# Substitutions in a minibinder against a bacterial post-transcriptional regulator

A tryptophan, with its broad aromatic ring, was the most distinctive residue of the binding site on the target, a post-transcriptional regulator from the Terrabacteria group. The rest of this largely helical site mixed nonpolar and charged side chains.

Target sequence, possibly one domain of the protein: MDFEFSSKEELYQRVKPALRAKAMELKRLGYSHIKENDVWNYLIETKWCKAHDLMLSDIVNDILRANNEKIDMYLKEKLNGDRTQYFDKNLEIL

The starting minibinder had 65 residues and met the target through two helices, their connecting loop and a long N-terminal loop.

Starting sequence: HLNFFLKLKGKNMKYSKKEIKEIIDEAIKFAKESKDPKSMIAILGIFAKKMGPEAEKEFKKRLNQ

A model of the two together, with the target as the first chain:
């Protein structure tokens, strides 16, 4: 039987155990703040949004091989960006 | 932006026997290099079982090598 992915949720559920494995390894390495969703969003925003003809094997390999420090930097930039955007709205008043 | 998911909607993402082996090879490598290989093997075994009996068979085979 062929496996077909018709939605983001279906793909996420298929690779969720790989995301869990990566997040647990990140926790053991001292990145306890990085969760499954963070790894997923990192790869979508930095790699998969520009990709063509992705195979499931590519997705699983990207999850397991993702660079831990780059994920950490991505999260730090995302949090700083959110705070900067919040302060930028307040600057419009000035 | 949903560009990634729009690309997936138009594709039939099927597992070949070759792709199953590639996925299992990487999972085993990741587990063996982990700080806690026993726990990692258990979690990735659940992943292999979810993929189907051929993937589970390959996973168990590779653990014995």
């Amino acid at each position: 039987m062929d496996f077909e992915f018709s939605s983001k949720e279906e793909l996420y559920q298929r690779v969720k155990p790989a995301l869990r494995a990566k997040a647990m390894e990140l926790k053991r390495l001292g990145y306890s703040h990085i969760k499954e969703n963070d790894v997923w969003n990192y790869l979508i925003e930095t790699k998969w949004c520009k990709a063509h003809d992705l195979m499931l094997s590519d997705i699983v390999n990207d999850i397991l091989r993702a660079n831990n420090e780059k994920i950490d930097m991505y999260l730090k930039e995302k949090l700083n960006g959110d705070r900067t955007q919040y302060f930028d709205k307040n600057l419009e008043i000035l | 932006h949903l560009n990634f998911f729009l690309k997936l909607k138009g594709k039939n993402m099927k597992y070949s026997k070759k792709e199953i082996k590639e996925i299992i090879d990487e999972a085993i490598k990741f587990a063996k290099e982990s700080k806690d290989p026993k726990s990692m093997i258990a979690i990735l075994g659940i992943f292999a079982k979810k993929m189907g009996p051929e993937a589970e068979k390959e996973f168990k085979k590779r653990l014995n090598q």

All structures and outcomes described here were computed from models of the interface, and none was measured. Each design was made from, and compared with, the best one so far, called the reference. Target residues are labelled as such, and all others belong to the binder.

## 1. F5→Q, I43→V and M51→A

F5, in the N-terminal loop, lay against target K8, W40 and I44. In the second helix, I43 met target A21 and M24, while M51 had no steady partner. Predicted affinity fell sharply, and the binder could not be placed reliably. Losing the aromatic ring was a plausible cause, though it was not tested alone.

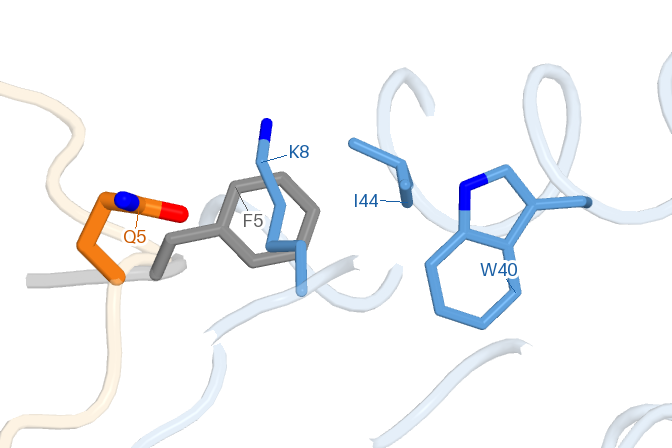
F5→Q beside target K8, W40 and I44, with the old side chain gray, the new one orange and target residues blue. Throughout, dashed lines are the polar contacts of just the one model drawn; the text goes by what most predictions agree on, which may be fewer bonds.

## 2. F4→A and S34→K

F4 rested on target L11, W48 and L54, and S34, in the connecting loop, hydrogen-bonded to target E25. The design scored below the reference and gave no dependable model of the complex. Alanine probably left the nonpolar patch uncovered, although the lysine may also have contributed.

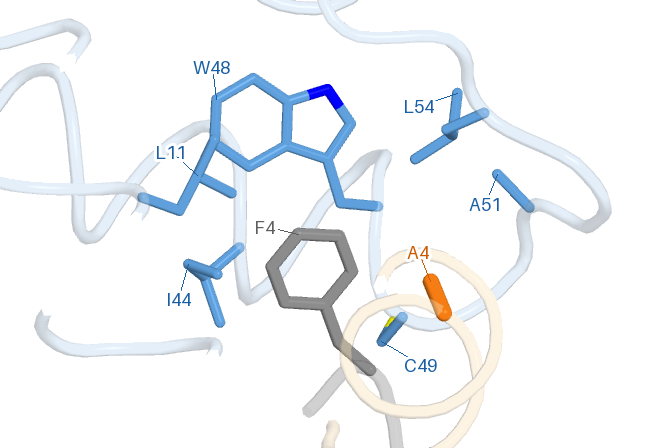
F4→A with target L11, I44, W48 and L54.

## 3. E22→F and K35→Y

E22, in the first helix, grazed target S57. Loop residue K35 leaned on target R28 and L29 and made a backbone hydrogen bond to target E25. The pair was predicted to impair binding severely. No trustworthy pose emerged, perhaps because bulky rings suited one or both of these partly polar surroundings poorly.

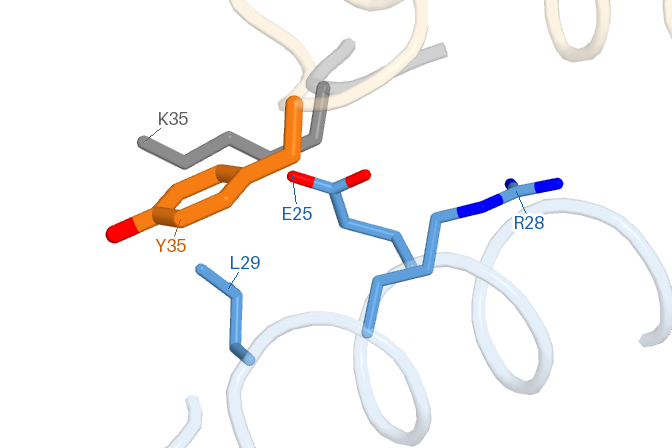
K35→Y with target E25, R28 and L29.

## 4. L8→D, F30→N and L44→A

Loop residue L8 brushed target F5 and L11. F30, in the first helix, spanned target A21, K22, E25 and L64, and L44 reached target A21 from the second. Predicted affinity was far lower, and the placement was uncertain. All three substitutions removed nonpolar surface, which likely weakened packing.

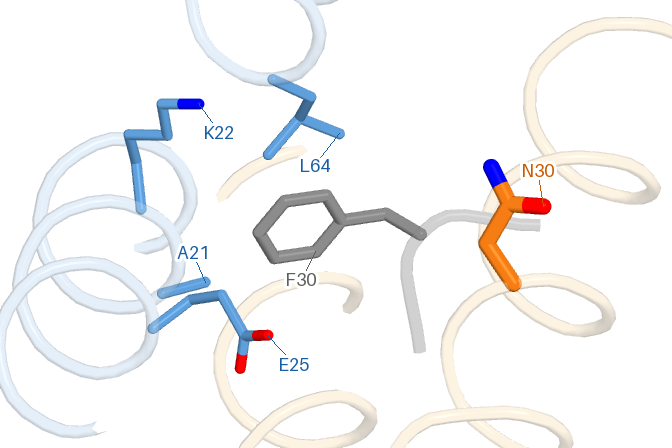
F30→N, overlaid on the earlier pose, with target A21, K22, E25 and L64.

## 5. F4→H and F5→L

Between them, the adjacent phenylalanines covered target K8, L11, W40, I44, W48 and L54. Replacing both was expected to reduce affinity greatly. The new contacts could not be established, but a smaller, more polar ring beside a branched side chain may have covered this surface poorly.

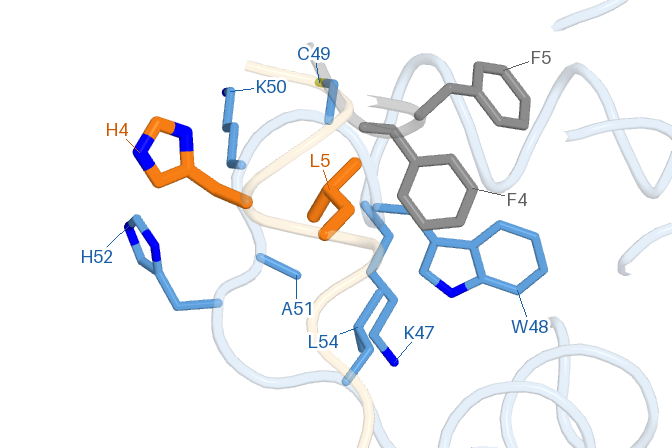
F4→H and F5→L, overlaid on the earlier pose, near target W48, H52 and L54.

## 6. F4→L and F5→L

The same rings, one on target W48 and the other on target W40, both became leucine. This design scored far below the reference and lacked a reliable pose. Hydrophobicity alone was apparently insufficient, suggesting that aromatic size or shape mattered in at least one position.

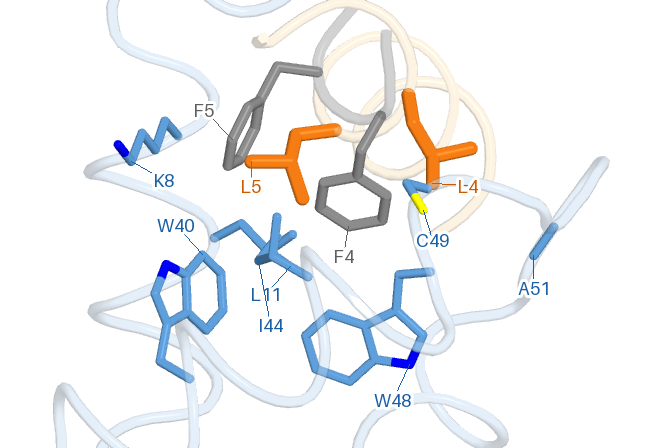
F4→L and F5→L with target K8, L11, W40, I44 and W48.

## 7. K35→T and K50→T

K35 bonded to target E25 through its backbone and touched target R28 and L29. K50, in the second helix, met target P17 and hydrogen-bonded to the backbone of target Q13. Predicted affinity rose, and both threonines were carried forward.

T35 kept the lysine's contacts and added packing and another hydrogen bond to target E25, which lost its bond to S34. T50 made a backbone hydrogen bond to target R14. A short hydroxyl-bearing side chain plausibly suited the carboxylate while removing positive charge near target R28, but neither substitution was isolated.

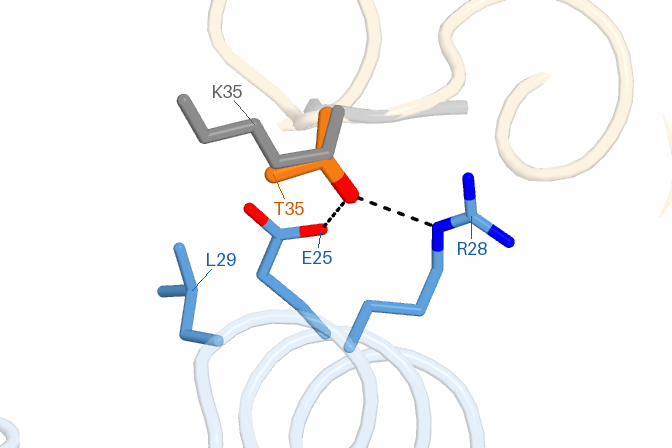
K35→T with target E25, R28 and L29.

## 8. E26→Q and T35→K

E26, in the first helix, touched target N61 and L64 and formed a salt bridge with target R65, while T35 bonded to target E25. Predicted affinity dropped steeply, leaving no credible pose. Glutamine could not keep the salt bridge and lysine lacked the hydroxyl, so either loss might have contributed.

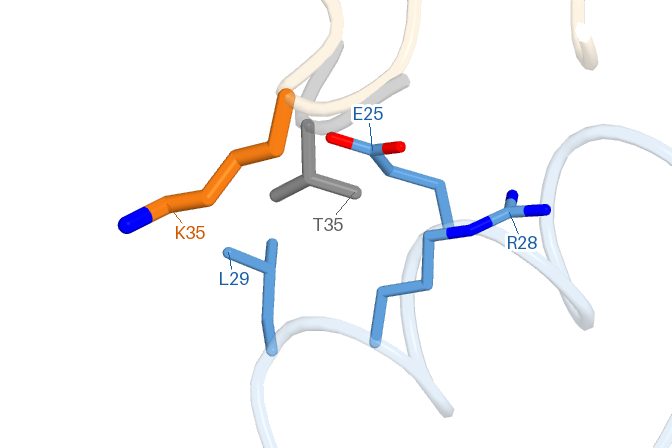
T35→K with target E25, R28 and L29.

## 9. N3→S and F47→N

N3, near the terminus, had no lasting target contact, whereas F47, in the second helix, sat against target P17 and V60. The substitutions were predicted to impair binding greatly. The complex could not be modelled with confidence, but a small amide in place of the bridging ring seemed the likelier cause.

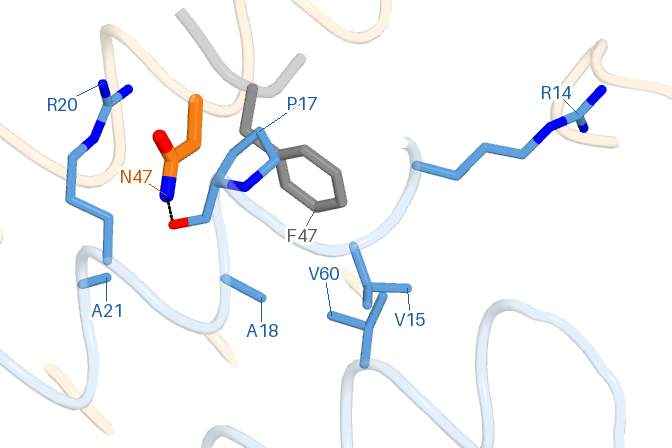
F47→N with target P17, A18, A21 and V60.

## 10. L6→M and E22→K

Loop residue L6 had no consistent partner, and E22 hydrogen-bonded to target S57 in this reference. The design scored above the reference and replaced it.

M6 reached target F3, and K22 lay against target S57. F5 lost a contact with target S7, and E19 lost a bond to the backbone of target L56. The new packing may have outweighed those losses, though the credit could not be divided.

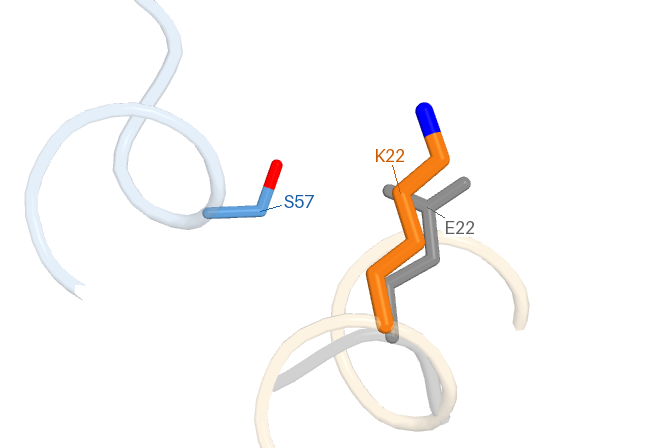
E22→K with target S57.

## 11. K7→H, E19→Y and T35→D

Loop residue K7 skimmed target A51. E19, in the first helix, touched target M55 and hydrogen-bonded to the backbone and side chain of target S57, and T35 bonded to target E25. Predicted affinity was much lower, with the pose unresolved. Tyrosine probably could not reproduce the glutamate's bonds, and aspartate may have repelled target E25.

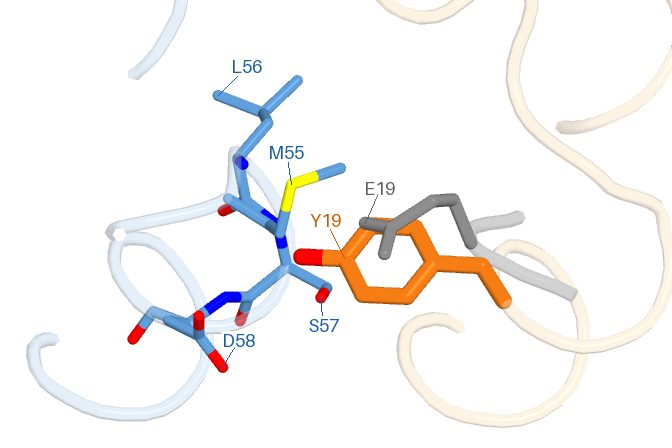
E19→Y, overlaid on the earlier pose, with target M55, L56, S57 and D58.

## 12. L8→S and L44→E

L8 contacted target L11, and L44 contacted target A21. These substitutions were expected to reduce affinity substantially. No firm placement was found, possibly because a hydroxyl and a carboxylate were costly to bury against nonpolar partners.

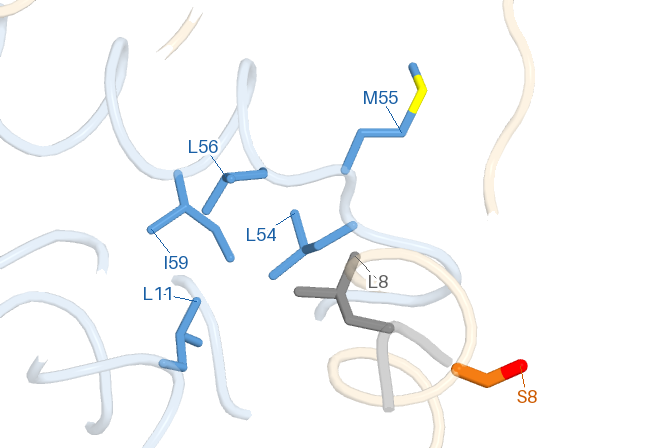
L8→S with target L11, L54, L56 and I59.

## 13. F4→Y, F30→Q and S39→K

F4 now lay on target I44 and W48, F30 covered target A21, K22, E25 and L64, and second-helix S39 just reached target M24. The design scored far below the reference, and its contacts were indeterminate. Another polar replacement for F30 was a reasonable suspect, but the added hydroxyl or charge could also have interfered.

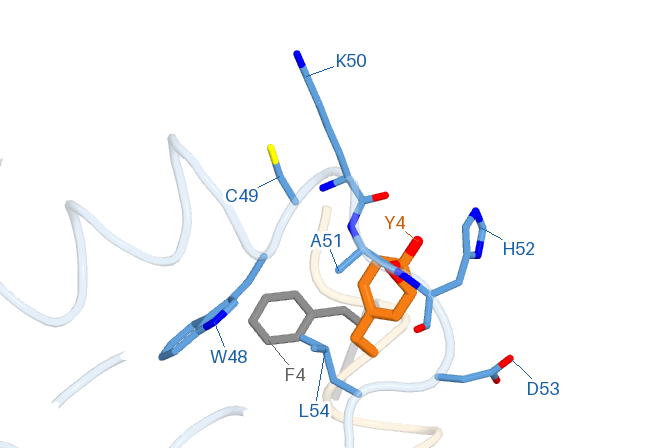
F4→Y with target W48, H52, D53 and L54.

## 14. F4→I, K7→Y and L44→A

F4 met target I44 and W48, K7 lightly touched target A51, and L44 met target A21. Predicted affinity fell heavily, and no convincing complex formed in the model. As in earlier designs altering F4 or shortening L44, lost packing was a possible explanation.

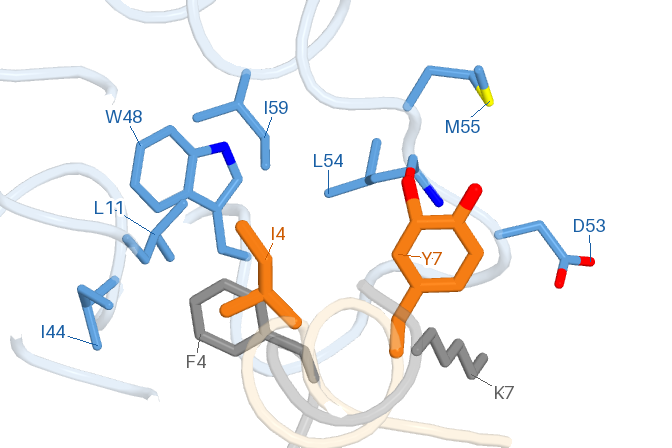
F4→I and K7→Y with target L11, I44, W48, D53 and L54.

## 15. K7→R and L44→M

K7 had only marginal contact with target A51, and L44 rested on target A21. Predicted affinity was essentially unchanged, so the reference stayed.

R7 grazed target W48 and A51, and M44 grazed target P17 and A21. M13 gained contact with target M55 and F47 with target A18, while D36 lost its packing against target R28. Preserving charge at position 7 and nonpolar bulk at 44 probably made the exchange tolerable.

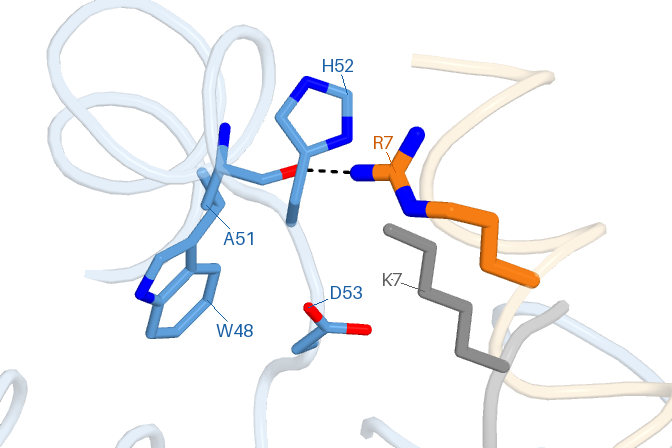
K7→R with target W48, A51, H52 and D53.

## 16. M6→F and T35→K

M6 touched target F3, and T35 engaged target E25, R28 and L29. Together the substitutions were predicted to impair binding severely.

F6 found no steady partner. K35 kept the backbone bond to target E25 and the contact with target R28 but lost the threonine's other interactions, while S34 regained its bond to target E25. Alongside design 8, this suggested that threonine mattered, although both reversions came with another substitution.

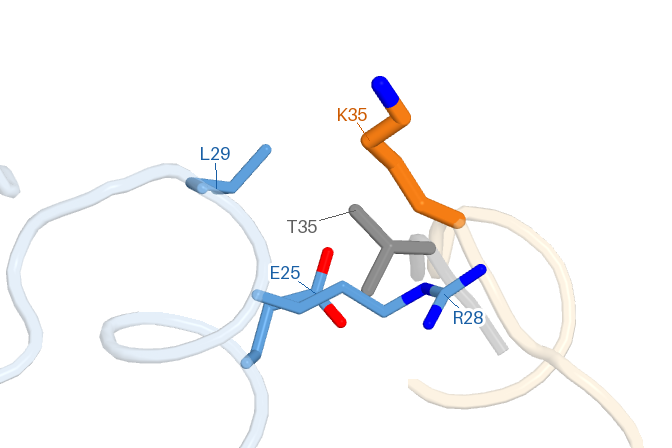
T35→K beside target E25, R28 and L29.

## 17. E26→A, D36→Q and I43→T

E26 touched target N61 and L64 and formed a salt bridge with target R65. Loop residue D36 formed another with target R28, and I43 met target A21 and M24. Predicted affinity was higher, and all three substitutions entered the reference.

A26 only brushed target N61 and L64, Q36 still lay against target R28, and T43 kept the isoleucine's partners. F47 gained contact with target A18. Both salt bridges were therefore dispensable in this combination, but the contacts did not clearly explain the gain.

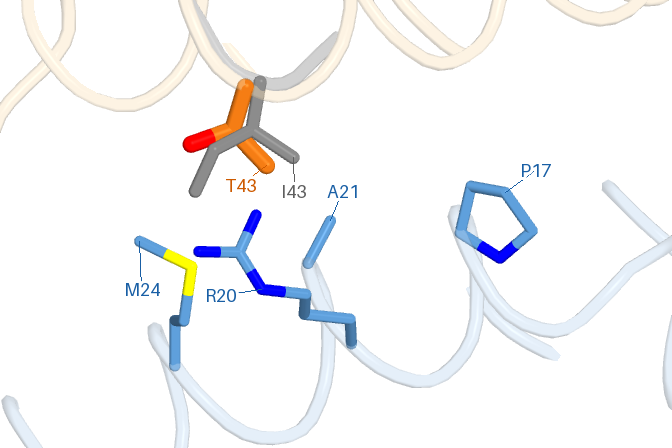
I43→T with target P17, R20, A21 and M24.

## 18. K9→H and F47→K

Loop residue K9 lay against target D53, and F47 covered target P17, A18 and V60. The design scored far below the reference.

H9 moved to target E4, and K47 retained only target P17. L8 gained target I59, but M40 parted from target E25 and T43 from target A21. Like asparagine earlier, lysine seemed a poor replacement for a ring on this nonpolar patch, though H9 may have shared the cost.

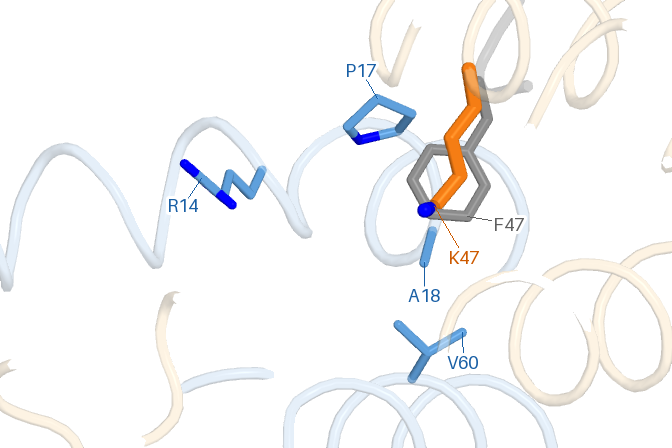
F47→K with target R14, P17, A18 and V60.

## 19. I23→L and M51→Y

I23, in the first helix, nestled against target L56, S57 and V60, while M51 scarcely reached target R14. Predicted affinity fell, and neither substitution was kept.

L23 lost contact with target S57. Y51 touched target R14 and L56 and hydrogen-bonded to that arginine's backbone. The pose shifted, suggesting that the larger ring or the altered branching disturbed the wider fit.

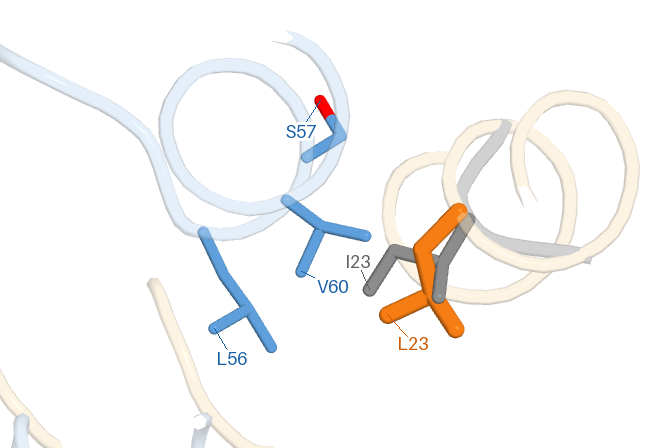
I23→L with target L56, S57 and V60.

## The resulting binder and the target's preferences

Design 17 was the best overall, carrying L6→M, E22→K, E26→A, K35→T, D36→Q, I43→T and K50→T. It scored far above the starting design, and its interface was predicted with confidence.

Final sequence: HLNFFMKLKGKNMKYSKKEIKKIIDAAIKFAKESTQPKSMIATLGIFAKTMGPEAEKEFKKRLNQ

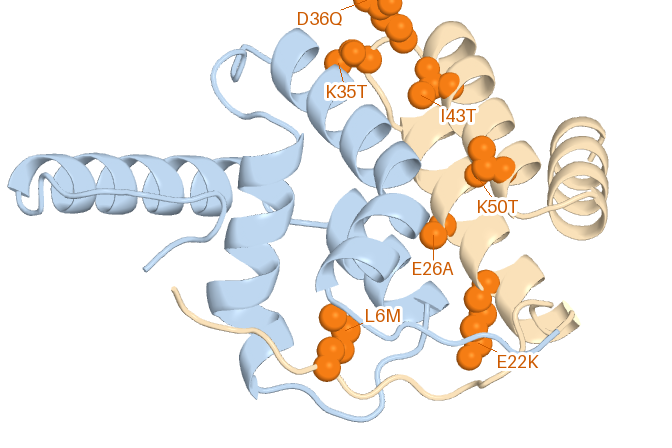
The final complex, with the target pale blue, the binder pale orange and side chains that differ from the start as orange spheres.

Because substitutions always came in groups, the preferences of single positions remained inferences. The predictions favored phenylalanine at three places: F4 on target I44 and W48, F30 across target A21, K22, E25 and L64, and F47 on target P17, A18 and V60. Around these they favored nonpolar side chains, namely L8, I23, and leucine or methionine at 44. Designs replacing F5 also fared poorly, although it was not among the final contacts.

At the polar positions, the predictions favored threonine at 35, hydrogen-bonded to target E25, and glutamate at 19, hydrogen-bonded to target S57. They accepted threonine at 43 and 50 and did not require salt bridges at 26 or 36. They argued against shrinking the aromatic anchors or making them polar, against alanine or glutamate at 44, and against lysine, tyrosine or aspartate at 35.